# Editing a minibinder against a Luteitalea four helix bundle protein

Target, a four helix bundle protein from Luteitalea: MRREIHERAFRLALRVARLRHDPSYVRMVREVVLRQMIRAATSIGANLEEATAAQSRADFASKVAIATKEAREMQYWLRLGREAGLLRDEEWSKLGPEAKEVAQVVSAIARSASRPSVAKLS

Starting binder: MSSREEAFEELRRELRSLIKRLKEARAEGNTEKTKDVSLEILTTMLEYERAHGLDMDKIIDLFFELAKS

Computed backbone of the complex, before any changes:
């Protein structure tokens, strides 16, 4: 259910992104996608710096969770731009793998930092 | 000393070095290096949890201990 609704929402966005093919519409959609990717990407870095400057575990976990949210959003916009034909292959070849790597690291840390310790059970 | 205790002391040495590099990058105003080292710190913490079964709560506490000094 959760994955199914996310894919349906993505396909709706893709359908809207490709609703028209005239140059002005395509340019507008590309600008929206690029603006969102820039916002998400810069927010990831800012929150990583805040995480390593955190003064409490709660603050650290909060900043890594925000970085995780932004990394997932970055991947969403990157996927939309790719599937809508708005980005060139050269733009994909470096951005895609880097975005995936960052998202994997921050999400794994966020999961570990947010769960209760299990060391007390042993 | 248990295997986990040995791994934890090894992590202490690695984090101490990384945190020193982080502080140097901040003092230089090198924003790009600060972000790179921050990611390296998080990656190292995760590697030790996964490879050696260390408790992430204790790893995070260690990070704060070293960052204060």
């Amino acid at each position: 259910m959760r994955r199914e609704i996310h894919e349906r929402a993505f396909r709706l966005a893709l359908r809207v992104a490709r609703l028209r093919h005239d140059p002005s519409y395509v340019r507008m959609v590309r600008e929206v996608v690029l603006r969102q990717m820039i916002r998400a990407a810069t927010s990831i870095g800012a929150n990583l710096e805040e995480a390593t400057a955190a003064q409490s575990r709660a603050d650290f976990a909060s900043k890594v969770a925000i970085a995780t949210k932004e990394a997932r959003e970055m991947q969403y916009w990157l996927r939309l731009g790719r599937e809508a034909g708005l980005l060139r292959d050269e733009e994909w070849s470096k951005l895609g793998p880097e975005a995936k790597e960052v998202a994997q690291v921050v999400s794994a840390i966020a999961r570990s930092a947010s769960r209760p310790s299990v060391a007390k059970l042993s | 000393m248990s295997s986990r205790e040995e791994a934890f002391e090894e992590l202490r040495r690695e984090l101490r070095s990384l945190i020193k590099r982080l502080k140097e990058a901040r003092a230089e105003g090198n924003t790009e290096k600060t972000k790179d080292v921050s990611l390296e710190i998080l990656t190292t913490m995760l590697e030790y949890e996964r490879a050696h079964g260390l408790d992430m709560d204790k790893i995070i506490d260690l990070f704060f201990e070293l960052a204060k000094s």

All structures and binding effects here are a model's predictions, not measurements.

## Step 1

Problem: What does L42K do in the binder's second helix?

Solution: The edit is predicted to be deleterious. It trades a hydrophobic side chain for a charged one, but neither sequence docks reliably, so the comparison is tentative. The starting binder remains the parent sequence.

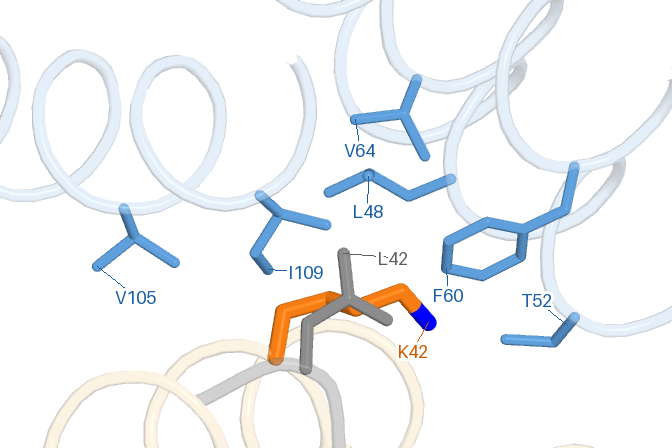
L42K near target Leu48, Phe60 and Ile109, with the old side chain gray, the new one orange and target residues blue. The close-ups each come from a single predicted structure, whose polar contacts are dashed; a bond that most other predictions lack is treated as absent in the text.

## Step 2

Problem: How do R26L in helix 1 and D57Y in helix 3 fare together?

Solution: Predicted affinity falls, and both are dropped. Two charges disappear, but with the binder's placement still uncertain, contacts cannot explain the result.

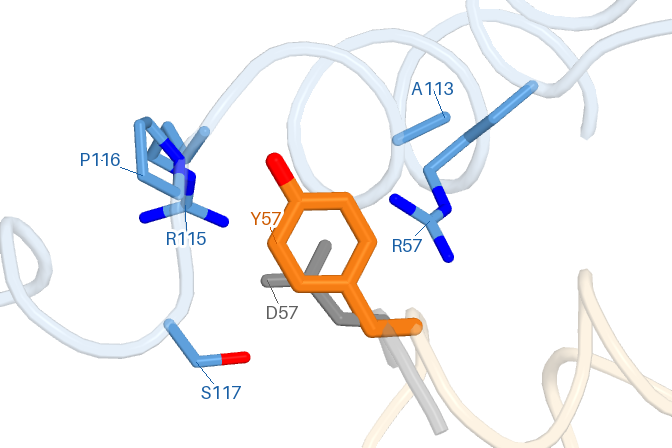
D57Y near target Arg57, Ala113 and Ser117.

## Step 3

Problem: Does L46I, which moves a side-chain branch in helix 2, matter?

Solution: Predicted affinity decreases, so leucine stays. Isoleucine generally suits helices less well, though there is no dependable complex in which to check that explanation.

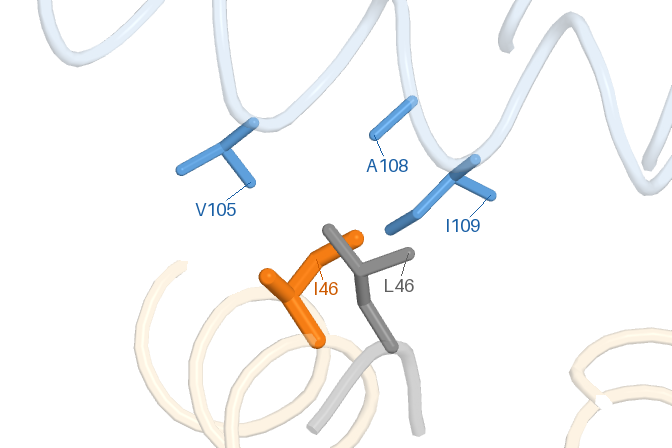
L46I beside target Val105, Ala108 and Ile109.

## Step 4

Problem: What follows from R26A on its own?

Solution: Shortening the binder's arginine is predicted to be deleterious, and the edit is discarded. The binding mode remains unresolved, leaving the cause unknown.

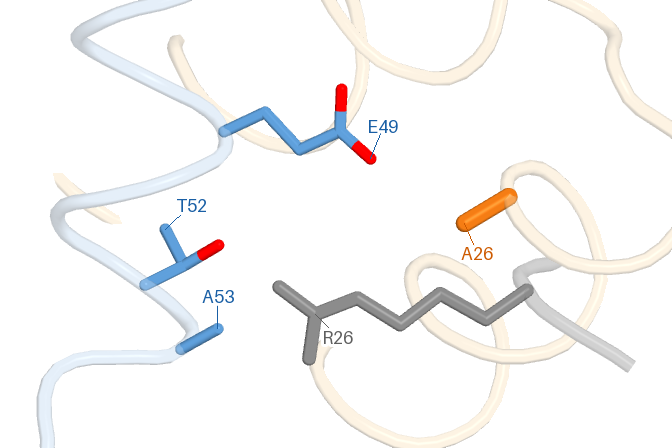
R26A near target Glu49, Thr52 and Ala53.

## Step 5

Problem: What is the effect of M45L in helix 2?

Solution: Predicted affinity falls, and the parent sequence keeps methionine. Both side chains are hydrophobic, and neither gives a trustworthy interface to interpret.

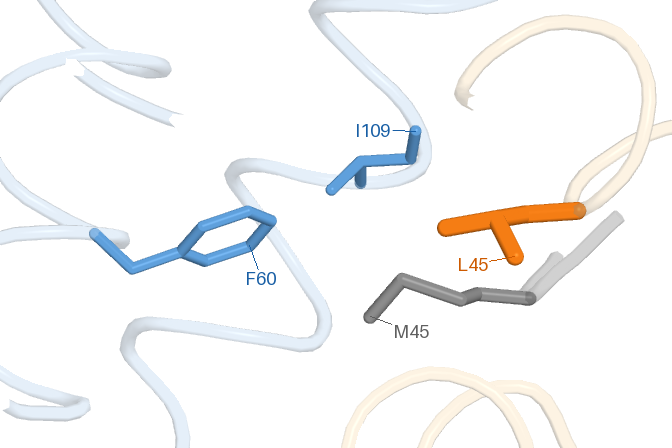
M45L near target Phe60 and Ile109.

## Step 6

Problem: What happens when L42M in helix 2 accompanies D57N in helix 3?

Solution: Predicted affinity rises sharply, and both enter the parent sequence. The binder now docks convincingly. Its Met42 nestles against target Leu48, Phe60 and Ile109, a hydrophobic patch that plausibly suits a flexible, unbranched side chain. Binder Asn57 hydrogen-bonds to target Arg57 and touches Ser117. Neither edit can be credited separately.

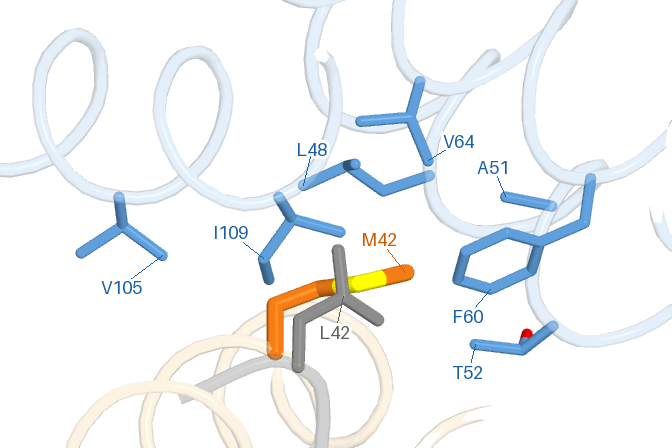
L42M among target Leu48, Phe60 and Ile109.

## Step 7

Problem: How does the binder respond to T34V, T43E and L46W in helix 2, plus M56Y in helix 3?

Solution: The set is predicted to be strongly deleterious and is discarded. Previously, binder Thr34 touches target Glu49, Thr43 grazes Val105, Leu46 rests on Val105 and Ala108, and Met56 meets Ser112. Now no reliable arrangement emerges. Two large rings may crowd the target helix, or the new charge may suit Val105 poorly.

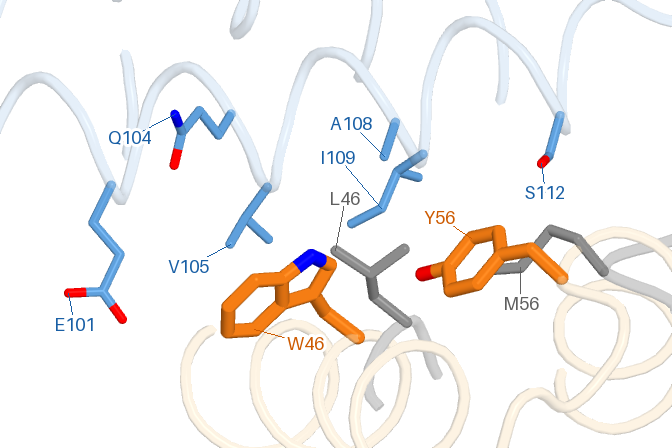
L46W and M56Y facing target Val105, Ala108, Ile109 and Ser112.

## Step 8

Problem: What does K35Q do in helix 2?

Solution: Predicted affinity increases greatly, and the edit is carried forward. Like the lysine, binder Gln35 lies against target Gly45 and Glu49, but it also hydrogen-bonds to Glu49. Meanwhile, binder Leu22 loosens its contact with target Thr52. The neutral amide may fit this spot better, even though lysine's charge would seem to complement glutamate.

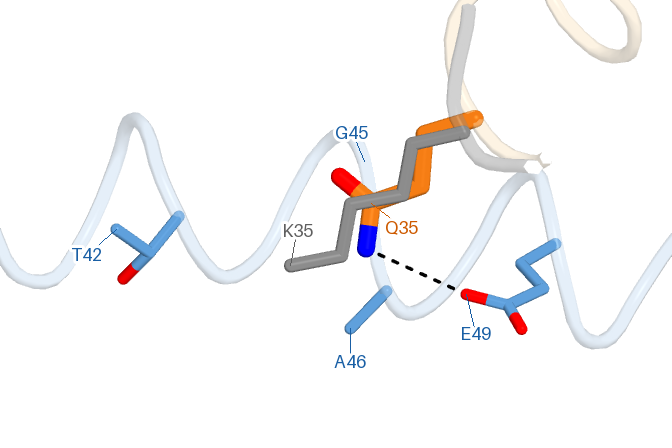
K35Q beside target Gly45 and Glu49.

## Step 9

Problem: How do E5L and L22K, both in helix 1, affect the design?

Solution: Predicted affinity falls steeply, so neither is kept. Binder position 5 makes no lasting target contact either way. Where Leu22 only brushes target Thr52, Lys22 hydrogen-bonds to its side chain and backbone. However, binder Arg26 loses its hydrogen bonds to Thr52 and the Glu49 backbone, suggesting that the lysine displaces a more useful partner.

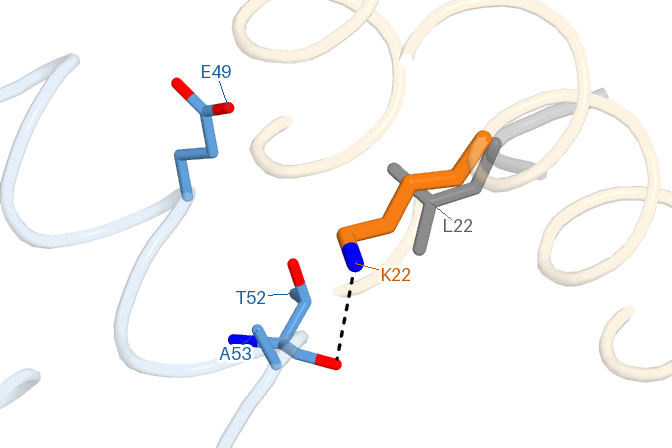
L22K near target Glu49, Thr52 and Ala53.

## Step 10

Problem: What comes of combining R4K in helix 1, Q35H in helix 2, and K58R and F63H in helix 3?

Solution: The combination is predicted to be highly deleterious, and the parent sequence stands. Binder positions 4 and 58 have no stable target contacts. His35 still touches target Gly45 but loses glutamine's packing and hydrogen bond with Glu49. Binder His63 keeps phenylalanine's contact with target Thr52 and adds a hydrogen bond to its backbone. Losing the Glu49 contact or a hydrophobic ring could outweigh that addition.

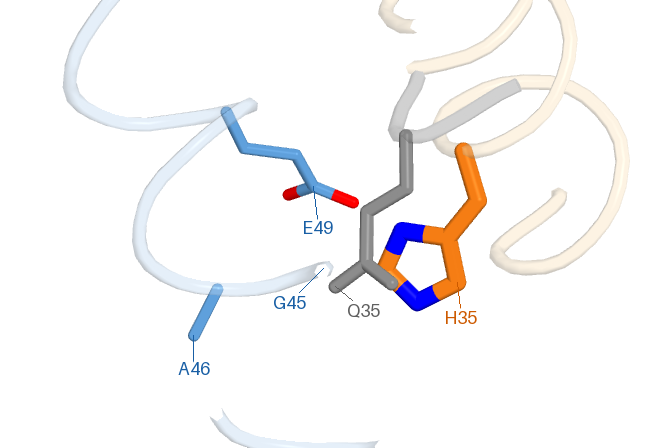
Q35H beside target Gly45, Ala46 and Glu49.

## Step 11

Problem: What about E6K in helix 1, T34A and L46A in helix 2, and K68H in helix 3?

Solution: The set is predicted to be beneficial, and all four join the parent sequence. Binder His68 reaches a target loop that lysine does not engage, hydrogen-bonding to the Ala54 backbone and touching Gln55. Ala34 still meets target Glu49, Ala46 retains Val105 but releases Ala108, and position 6 stays out of contact.

Elsewhere, binder Leu22 regains target Thr52. At target Glu49, binder Arg26 gains a salt bridge and Ser38 gains packing, while Gln35 loses its hydrogen bond. Smaller side chains may let the binder settle better, but no edit's share is isolated.

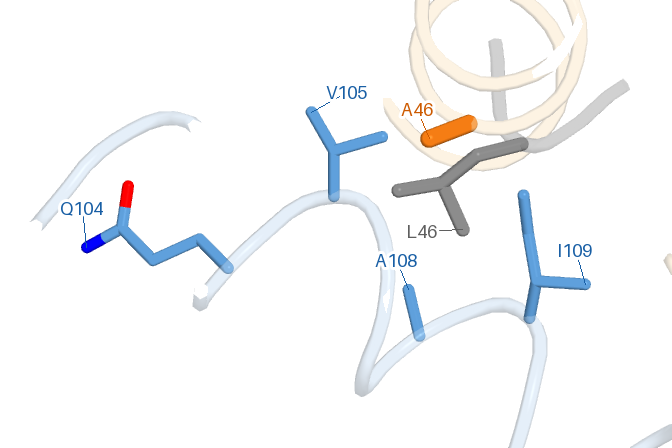
L46A facing target Val105, Ala108 and Ile109.

## Step 12

Problem: How do L39K and E49D in helix 2 fare with F63W and F64W in helix 3?

Solution: Predicted affinity decreases, and all are dropped. Binder Leu39 packs against target Leu48 and Val102, whereas lysine merely skims Gly45 and Leu48. Binder Asp49 loses the glutamate's faint contacts with target Ala108 and Ser112.

Binder Trp63 keeps target Thr52 and Phe60, and Trp64 adds Ala54 and Gln55 to Ser56, Arg57 and Phe60. Yet binder Asn57 and Ile60 lose interactions with target Arg57, and His68 leaves Gln55. The larger rings may displace their neighbors, and lysine probably suits the hydrophobic patch poorly.

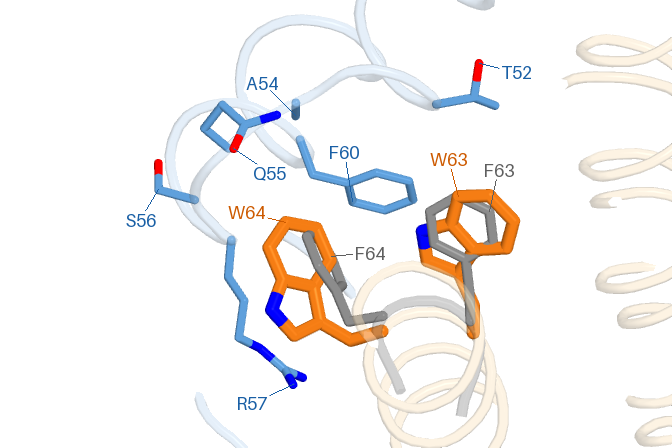
F63W and F64W near target Thr52, Gln55, Arg57 and Phe60.

## Step 13

Problem: What results from R26E in helix 1, S38Q in helix 2, and I60V and F63Y in helix 3?

Solution: Predicted affinity drops dramatically, so the parent sequence is unchanged. The binder no longer finds a credible position. In the parent, its Arg26 pairs with target Glu49, Arg26 and Ser38 hydrogen-bond to Thr52, and Ile60 and Phe63 both pack against target Phe60. Glutamate at binder position 26 could repel target Glu49, although any of these edits might contribute.

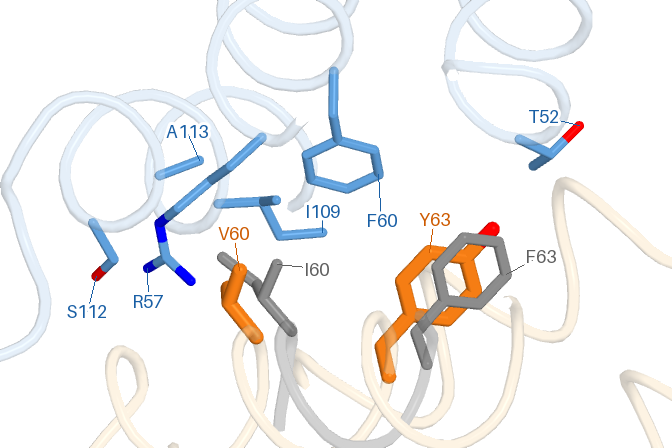
I60V and F63Y near target Thr52, Arg57, Phe60 and Ala113.

## Step 14

Problem: Does A34V in helix 2 make a difference?

Solution: The edit is predicted to be neutral, and alanine stays. Either side chain touches target Glu49. Binder Gln35 recovers its hydrogen bond to that glutamate, while Arg26 loses its salt bridge and Ser38 its packing there. These changes may roughly cancel.

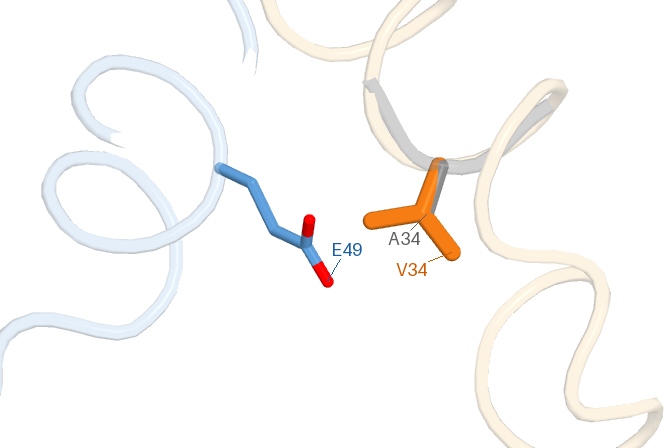
A34V beside target Glu49.

## Step 15

Problem: What does M42Y do in helix 2?

Solution: Predicted affinity falls a long way, and methionine is retained. Binder Tyr42 keeps the contacts with target Leu48, Phe60 and Ile109 and adds hydrogen bonds to the Leu48 and Thr52 backbones. However, binder Arg26 loses contact with target Ala53, Ala34 with Glu49, and Ser38 with Leu48. The rigid ring probably wedges nearby surfaces apart.

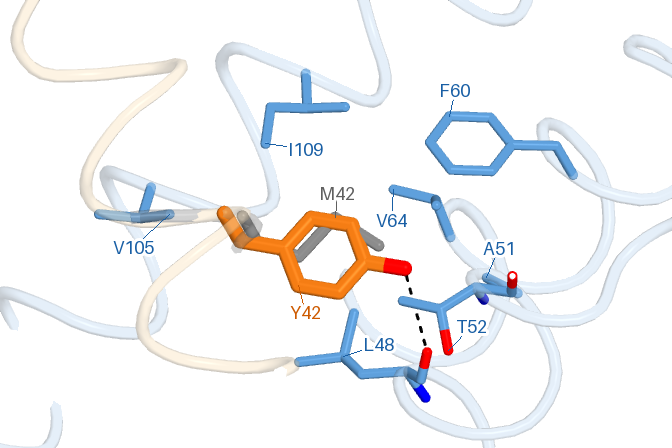
M42Y among target Leu48, Thr52, Phe60 and Ile109.

## Step 16

Problem: How do S38L and A46L act together in helix 2?

Solution: The pair is predicted to be strongly deleterious and is not kept. Binder Leu38 still touches target Leu48, Glu49 and Thr52 but lacks serine's hydrogen bond to Thr52. Leu46 extends from target Val105 to Ala108 and Ile109.

Some contacts appear elsewhere, including a hydrogen bond from binder Glu49 to target Ser112. But binder Arg26 lets go of target Ala53 and the Glu49 backbone, and Ala34 leaves target Glu49. The added bulk may tilt the binder away from this region.

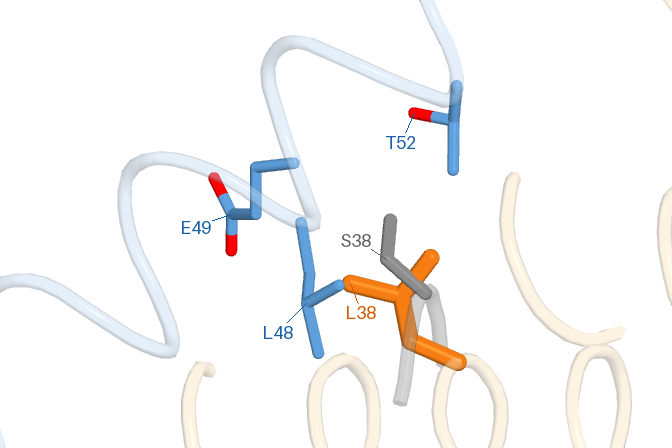
S38L against target Leu48, Glu49 and Thr52.

## What this target wants from a binder

The best design comes from step 11 and carries E6K, T34A, K35Q, L42M, L46A, D57N and K68H. Its modelled interface is confident, and its predicted affinity is far above the starting binder's.

Final binder: MSSREKAFEELRRELRSLIKRLKEARAEGNTEKAQDVSLEIMTTMAEYERAHGLDMNKIIDLFFELAHS

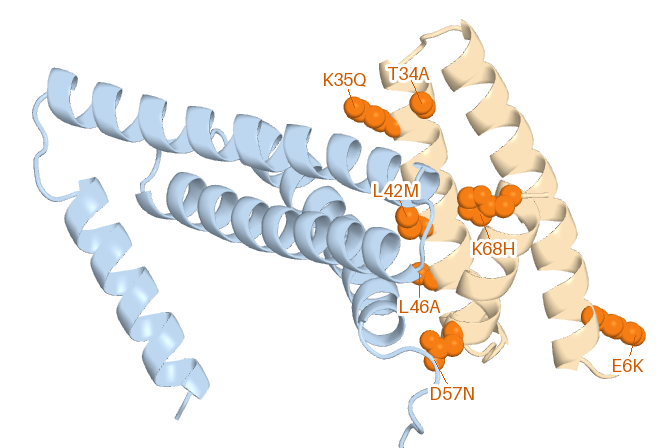
The final complex, with the target pale blue, the binder pale orange and side chains that differ from the start as orange spheres.

The predictions favor a hydrophobic center around target Leu48, Phe60 and Ile109, covered by flexible Met42 together with binder Leu39, Met56, Ile60, Phe63 and Phe64. Small Ala46 suffices against target Val105.

Around target Glu49 and Thr52, they favor positively charged Arg26, the amide of Gln35, small polar Ser38 and hydrophobic Leu22 on the binder, with alanine or valine at position 34. At the other edge, binder Asn57 and Asp61 supply a hydrogen bond and a salt bridge to target Arg57, while His68 meets the loop at Ala54 and Gln55.

The predictions disfavor tyrosine at binder position 42 and, more tentatively, lysine there or the loss of Arg26. Added bulk at binder positions 38 and 46 and lysine at 22 or 39 also look unfavorable, though that evidence comes from combined edits. Above all, they discourage adding a contact at the expense of its neighbors: several designs gain hydrogen bonds yet lose predicted affinity.